# Nanobody substitutions against a Bacteroidota alpha/beta hydrolase

Target, an alpha/beta hydrolase family protein from Bacteroidota: MQVIFIQGAGEGAYEWDQPLVQSLQQQLQAGISFHYPPMPQEEAPGYQLWKTAILQELEAGEAPLVLIGHSLGGSVLLKLLSEEKVQKKIRALFLVSVPFWGEAEWQSPEFMLKDDFAKRLPAIDPVFIYHAEDDEVVDFAHHQRYAASLPRAVVRTFRQGGHEMVAAAKTLSDDINQLR

Starting nanobody, numbered sequentially along the chain: QVQLVESGGGSVQAGGSLRLSCAASGRTNYLFAYAWFRQAPGKERENVAVISTFDGSTYYAESVKGRFTISRDNAKNTVYLQMNSLKPEDTAVYYCAAGYGTNINKLRPSDYDYWGQGTQVTVSS

In silico complex, binder last:
Amino acid sequence: MQVIFIQGAGEGAYEWDQPLVQSLQQQLQAGISFHYPPMPQEEAPGYQLWKTAILQELEAGEAPLVLIGHSLGGSVLLKLLSEEKVQKKIRALFLVSVPFWGEAEWQSPEFMLKDDFAKRLPAIDPVFIYHAEDDEVVDFAHHQRYAASLPRAVVRTFRQGGHEMVAAAKTLSDDINQLR
Amino acid sequence: QVQLVESGGGSVQAGGSLRLSCAASGRTNYLFAYAWFRQAPGKERENVAVISTFDGSTYYAESVKGRFTISRDNAKNTVYLQMNSLKPEDTAVYYCAAGYGTNINKLRPSDYDYWGQGTQVTVSS
């Protein structure tokens, strides 16, 4: 089983997600491999560019795959899984602090999901939705939009964790370790 | 923690040009909406221009269209305001502001999360 973690966006985002990534790596059970690829042009991301990079990582990955998307990384994972054919077995999907595009401050047609995206997803069980109440970057209400569209998803909310969710690393690693 | 530092203000004769800079530092990921506001003596702070550094989209107040250009150098994490054909009416303190998300319809000061200290622009006739 291999975990692939997709970063958020913005200048330095790969480095800024390292505390969460490192805490996860330290808490995952033996026999679970972990891969944290850098995304192209993190400071000014494009959907097509990230989709192409992620599809290459999925193809090279060792199934079954556990996918974690933080922030924009979660947006892109969800969109590409709903729109592309992915042959690799996806064991679970984790959406961590993920903006729902088309809502308020998050406007870009390029990253918007289709209305029926949930019906287009491959069978992935489980899907997790992680969000902190004190996230100042992506408002906490965004997790409710995902939960409404993905009614079987496991929702994990935190009173504190900010956008980075480093404090959630223990819960996240426990959920991954139980997938074995 | 985010800091915005403006520079490039000063005095110029009508018809002249100035270029303002706003250097952003700290945890600036997901701050994709950057704006210039200005405040003349006795007036409310008003939007001048907005840029999304995410997709490059821009907005300009009607009073500055064709004369001012907002731009970003992503490598330097700096937003610029090129001000050409300056008029005495452009005299104000100019402020840089940054907000989370990508929406450029953020025309009110309350739509922004971080502010610089301001830089004075004075245009004499």

Every structure and binding outcome described here is a computational prediction rather than a measurement.

## Step 1

F32->W/G101->R/Y114->W is predicted to bind far worse than the starting design, with no reliable placement on the target. Originally, F32 in CDR1 grazes the target's A9, G10 and E43, G101 in CDR3 grazes its E105 and W106, and Y114 makes no lasting contact. All three side chains grow, so crowding is plausible, but their effects cannot be separated.

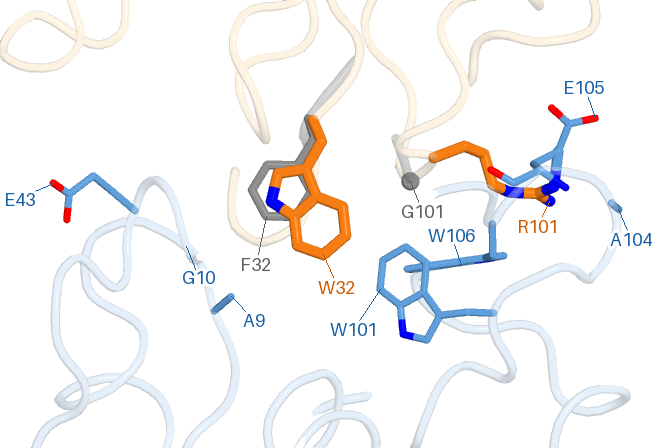
F32->W and G101->R near target A9, G10, E105 and W106, with old side chains gray, new ones orange and target residues blue. Here and below, any dashes link polar atoms that lie close in one sampled model; only those that persist from model to model count as bonds in the text.

## Step 2

With T28->F/Y30->V/K106->H, the modelled interaction gets much weaker and the binding mode becomes uncertain. The original Y30 lies against target G8, A9, S71, W106, V137 and H163, hydrogen bonding to S71 and the A9 backbone. Valine has neither that reach nor a hydroxyl. Histidine, usually uncharged, is also a poor substitute for K106 in its salt bridge with target E105. T28 has no stable contact to lose.

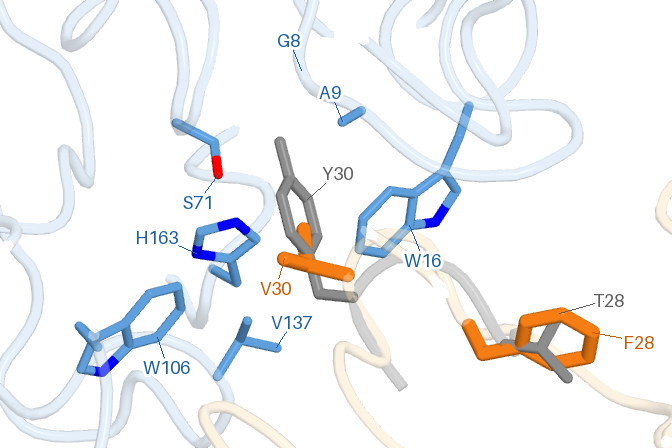
Y30->V and T28->F with target A9, W16, S71 and H163.

## Step 3

N29->V/K106->R outperforms the starting design in silico and becomes the running best. In CDR1, V29 keeps asparagine's contact with target W16 and adds A13, nonpolar helix residues that plausibly suit valine. In CDR3, R106 preserves the salt bridge to target E105. The gain comes even though the binder's Y30 loses its hydrogen bonds and its contact with target W106. Neither substitution can be credited alone.

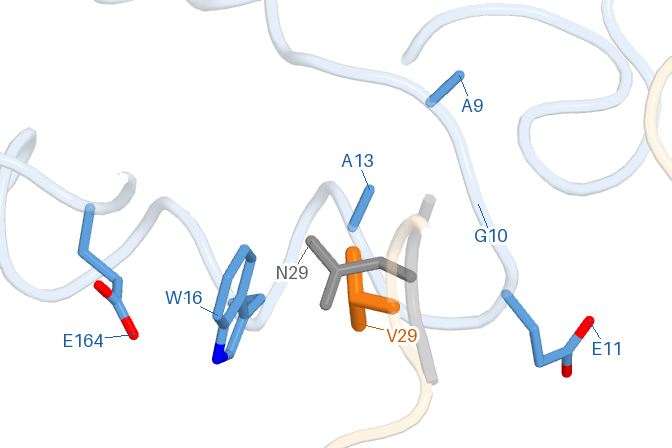
N29->V beside target A13 and W16.

## Step 4

T102->D/R106->L is predicted to bind worse than the running best. D102 keeps threonine's hydrogen bonds to the backbone of target E105 and Q107 and adds one to S108, but loses contact with target W101. L106 still touches target E105 but cannot form a salt bridge. Adding a negative charge and removing a positive one beside this acidic loop may outweigh the new bond.

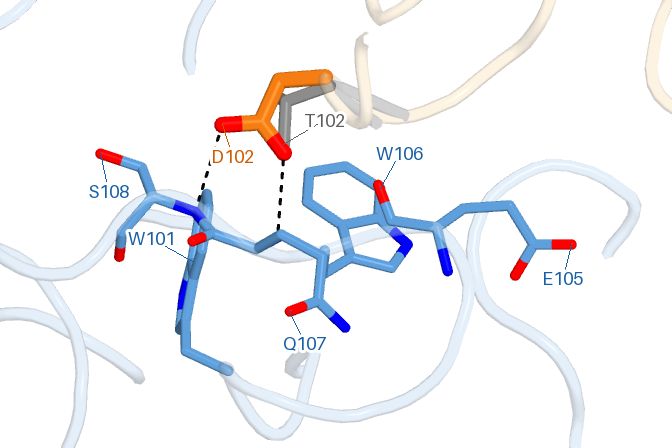
T102->D among target W101, E105, Q107 and S108.

## Step 5

F32->N/T53->S/T102->Y underperforms the running best in silico. Asparagine gives up F32's contacts with target A9 and G10, while position 53 in CDR2 remains peripheral. Y102 reaches target W106 as well as W101 but drops the hydrogen bond to the Q107 backbone. The binder's V29 gains target G10, and Y30 leaves G8, A9 and S71. The lost contacts may matter more than the added ones.

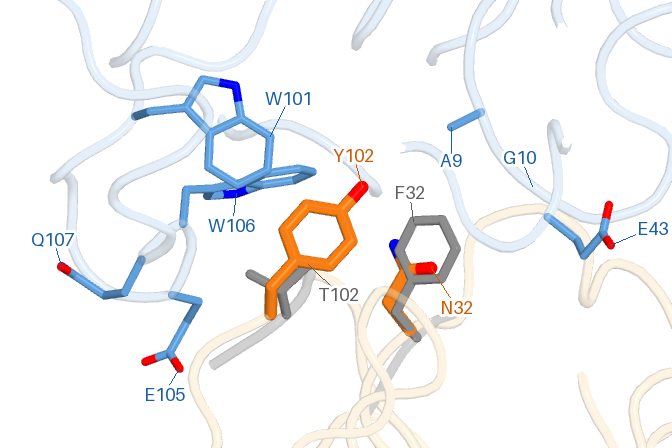
T102->Y and F32->N with target A9, G10, W101 and W106.

## Step 6

F54->W/R106->Y is predicted to be very harmful. F54 in CDR2 occupies a hydrophobic patch formed by target P45, L72, W101 and F111. Tryptophan keeps these contacts and adds A9, and the binder's N103 gains contact with target A104. Y106 stays against target E105 without the salt bridge. That loss hardly explains so large a drop, since step 4 also loses the bridge and suffers less. The bigger ring at 54 may fit poorly.

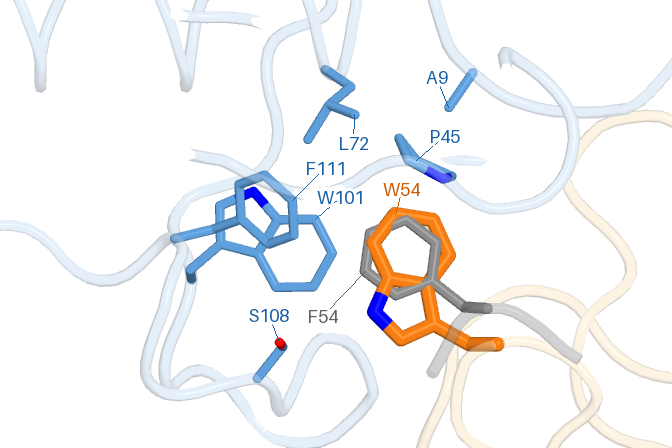
F54->W beside target P45, L72, W101 and F111.

## Step 7

The modelled interaction gets far weaker with F32->L/Y100->F/R106->Y, and no dependable complex emerges. In the running best, Y100 in CDR3 rests against target E136 and V137 and hydrogen bonds to E136. Phenylalanine lacks the hydroxyl for that bond. The variant also removes the ring next to target A9 and G10 and the charge paired with target E105, so several losses could contribute.

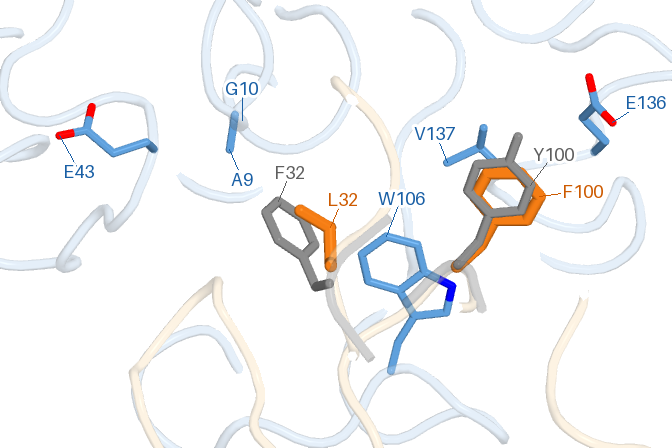
Y100->F and F32->L with target A9, G10, E136 and V137.

## Step 8

Y30->K/F32->R/F54->L falls far below the running best in silico and cannot be placed with confidence. Flexible, charged side chains replace the CDR1 rings that meet target residues including A9, G10, V137 and H163, a largely uncharged surface likely to reward close packing. Leucine at 54 remains hydrophobic but offers no flat ring to target W101 and F111.

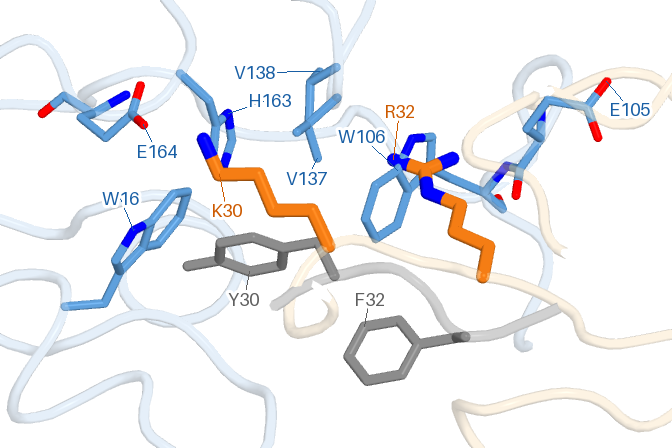
Y30->K and F32->R laid onto the earlier design's pose, with target W16, W106, V137 and H163.

## Step 9

F54->L/D55->E/T102->S is predicted to bind much worse, leaving the complex poorly defined. D55 in CDR2 only brushes target S108 in the running best. Serine at 102 could keep the backbone hydrogen bonding but lacks threonine's methyl group. Since both F54 and T102 touch target W101, trimming them together may leave that tryptophan poorly covered.

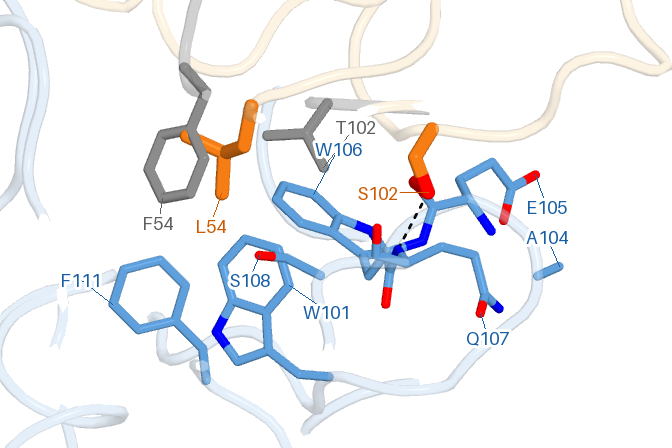
F54->L and T102->S with target W101, E105, Q107 and F111.

## Step 10

For F54->Y/G101->R, the modelled interaction is far weaker and has no settled geometry. Tyrosine brings a hydroxyl to the nonpolar patch around target L72 and F111. Arginine replaces a glycine lying close to target E105 and W106, where room or backbone flexibility may be needed. G101->R is shared with step 1, which makes it suspect without isolating it.

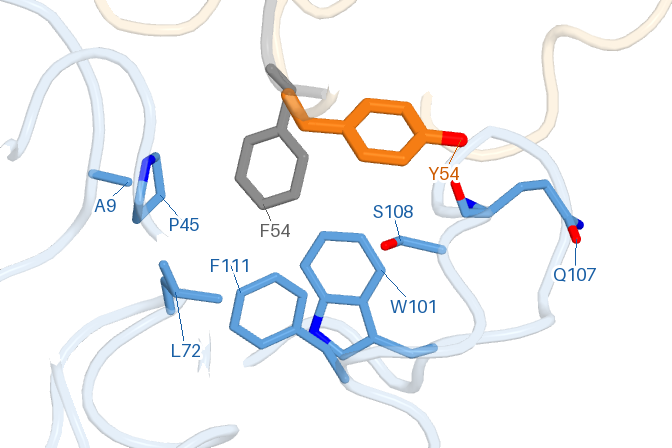
F54->Y laid onto the earlier design's pose, with target P45, L72, W101 and F111.

## Step 11

F54->H/R106->G underperforms by a wide margin in silico, with no trustworthy docking arrangement. Histidine is smaller and more polar than phenylalanine, probably a poor match for target P45, L72, W101 and F111. Glycine removes the side chain that pairs with target E105 and may also loosen CDR3.

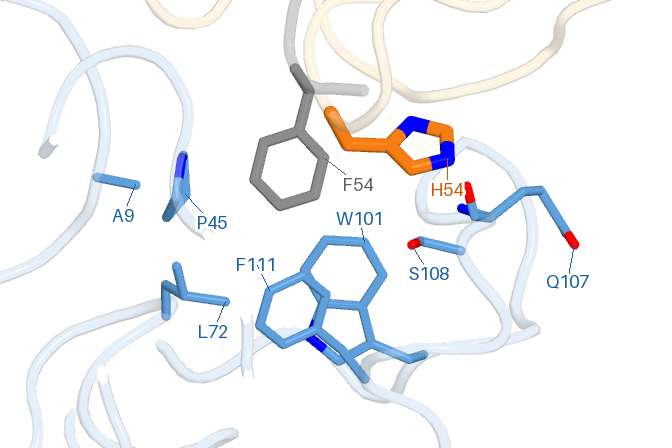
F54->H laid onto the earlier design's pose, with target P45, L72, W101 and F111.

## Step 12

F32->Y/A33->L/D113->A is predicted to bind far better and becomes the running best. Y32 keeps contact with target A9, hydrogen bonds to its backbone and reaches target W106, though it leaves G10. Nearby, the binder's V29 gains target G10, T102 gains W106, and Y30 trades G8, A9 and S71 for E164. The binder's R106 now only skims target E105.

Tyrosine's hydroxyl is an attractive explanation, because it offers the exposed backbone a partner. However, L33 and A113, which make no lasting target contact, could help by shaping the loops, and A113 removes a negative charge from a binder facing an acidic site.

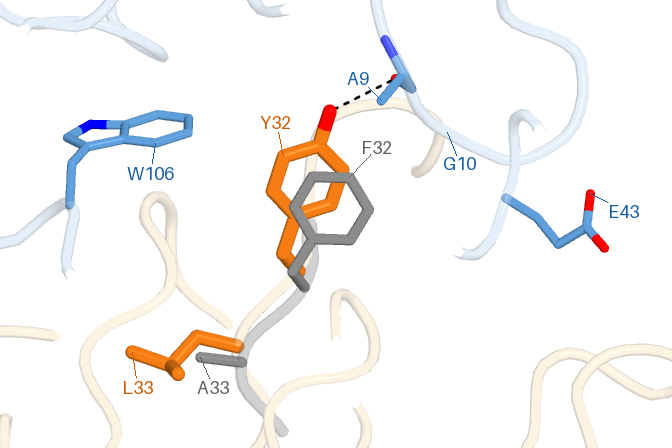
F32->Y and A33->L near target A9, G10 and W106.

## Step 13

Y100->D/N103->Y/R106->K is predicted to bind far worse than the new running best, and its position on the target is unresolved. Aspartate removes the ring against target V137 and puts a negative charge where tyrosine hydrogen bonds to E136. N103 lies along target E105 and Q107 and bonds to the backbone of A104 and E105, an arrangement that a bulky tyrosine may disturb. Returning to lysine at 106 is conservative by comparison.

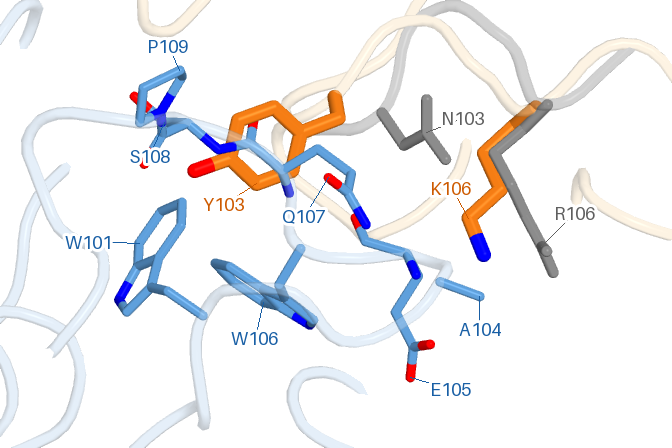
N103->Y and R106->K laid onto the earlier design's pose, with target A104, E105 and Q107.

## Step 14

With F54->Y/Y114->D, the modelled interaction weakens sharply and no convincing complex forms. As in step 10, a hydroxyl is added at the hydrophobic patch. Y114 in CDR3 only grazes target E136, but aspartate there could repel it. Every variant replacing F54 has fared much worse, which suggests a preference for phenylalanine, although each carries other substitutions.

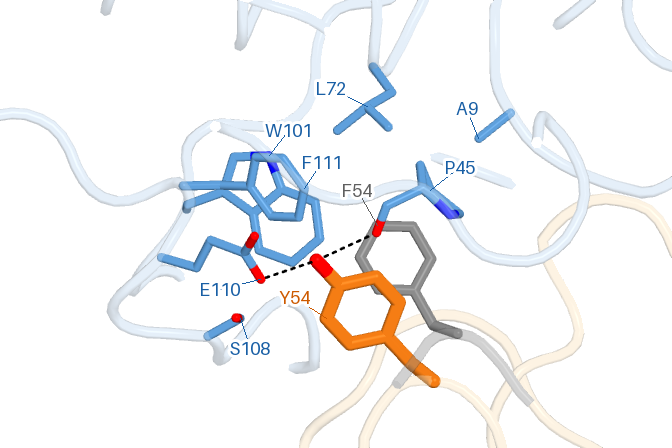
F54->Y beside target P45, L72, W101 and F111.

## Step 15

Y32->W/R106->S/Y114->R is predicted to be strongly harmful. W32 still touches target A9 and W106 but loses the hydrogen bond to the A9 backbone, which the binder's Y30 takes over as it returns to G8 and A9. Meanwhile, R27 loses its salt bridge to target E164, and V29 leaves G10 and A13. Positions 106 and 114 have little contact before or after. The larger ring may be displacing CDR1.

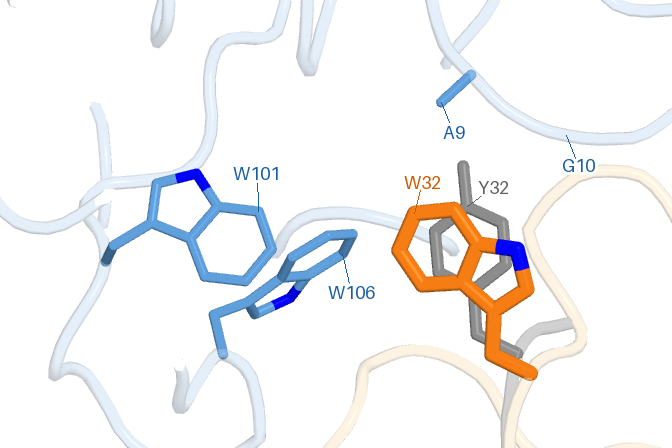
Y32->W near target A9, G10 and W106.

## Step 16

V29->K/Y100->F greatly underperforms the running best in silico. K29 keeps target W16 and forms a salt bridge with E164, but gives up G10 and A13. F100 stays against target E136 and V137 without the hydrogen bond. The binder's R27 also loses target W16 and Y32 loses its packing against A9, while R106 regains E105. The new charge pair apparently cannot offset these losses.

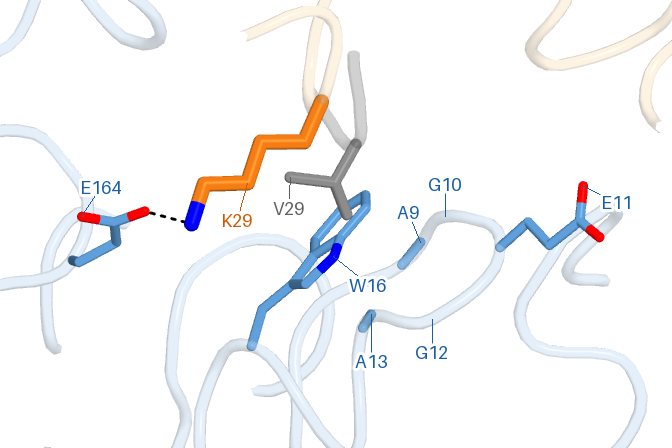
V29->K with target G10, A13, W16 and E164.

## What the target wants from a binder

The best design overall comes from step 12 and carries N29->V/F32->Y/A33->L/K106->R/D113->A. It is predicted to bind far better than the start, with moderate confidence in the modelled interface.

Final sequence: QVQLVESGGGSVQAGGSLRLSCAASGRTVYLYLYAWFRQAPGKERENVAVISTFDGSTYYAESVKGRFTISRDNAKNTVYLQMNSLKPEDTAVYYCAAGYGTNINRLRPSDYAYWGQGTQVTVSS

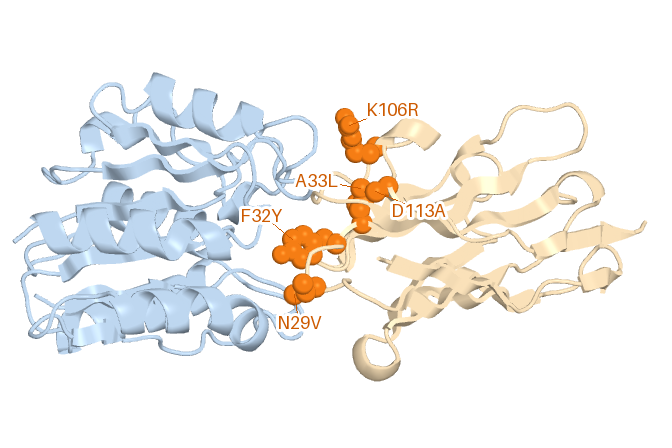
The whole final complex, with the target pale blue, the binder pale orange and side chains that differ from the start as orange spheres.

Because substitutions always came in groups, preferences at single positions are inferences. In CDR1, the predictions favor a compact nonpolar residue at 29 against target G10, A13 and W16. They favor tyrosine at 30 against W16, V137, H163 and E164, and tyrosine at 32 to touch W106 and bond to the A9 backbone. The binder's R27, never varied, forms salt bridges with target E136 and E164.

In CDR2, they favor phenylalanine at 54 for the target's P45, L72, W101 and F111 patch. In CDR3, they favor Y100 with its hydrogen bond to target E136, a small G101, and T102 and N103 bonding along the backbone of the target's A104 to Q107 loop. Arginine is retained at 106, though its final contact is marginal. L33 and A113 are worth keeping, even with their roles unresolved.

The predictions argue against replacing F54, swapping the CDR1 rings or V29 for charged residues, using tryptophan at 32, removing the Y100 hydroxyl, or placing aspartate near the target's glutamates. An extra contact or salt bridge does not by itself mean better predicted binding.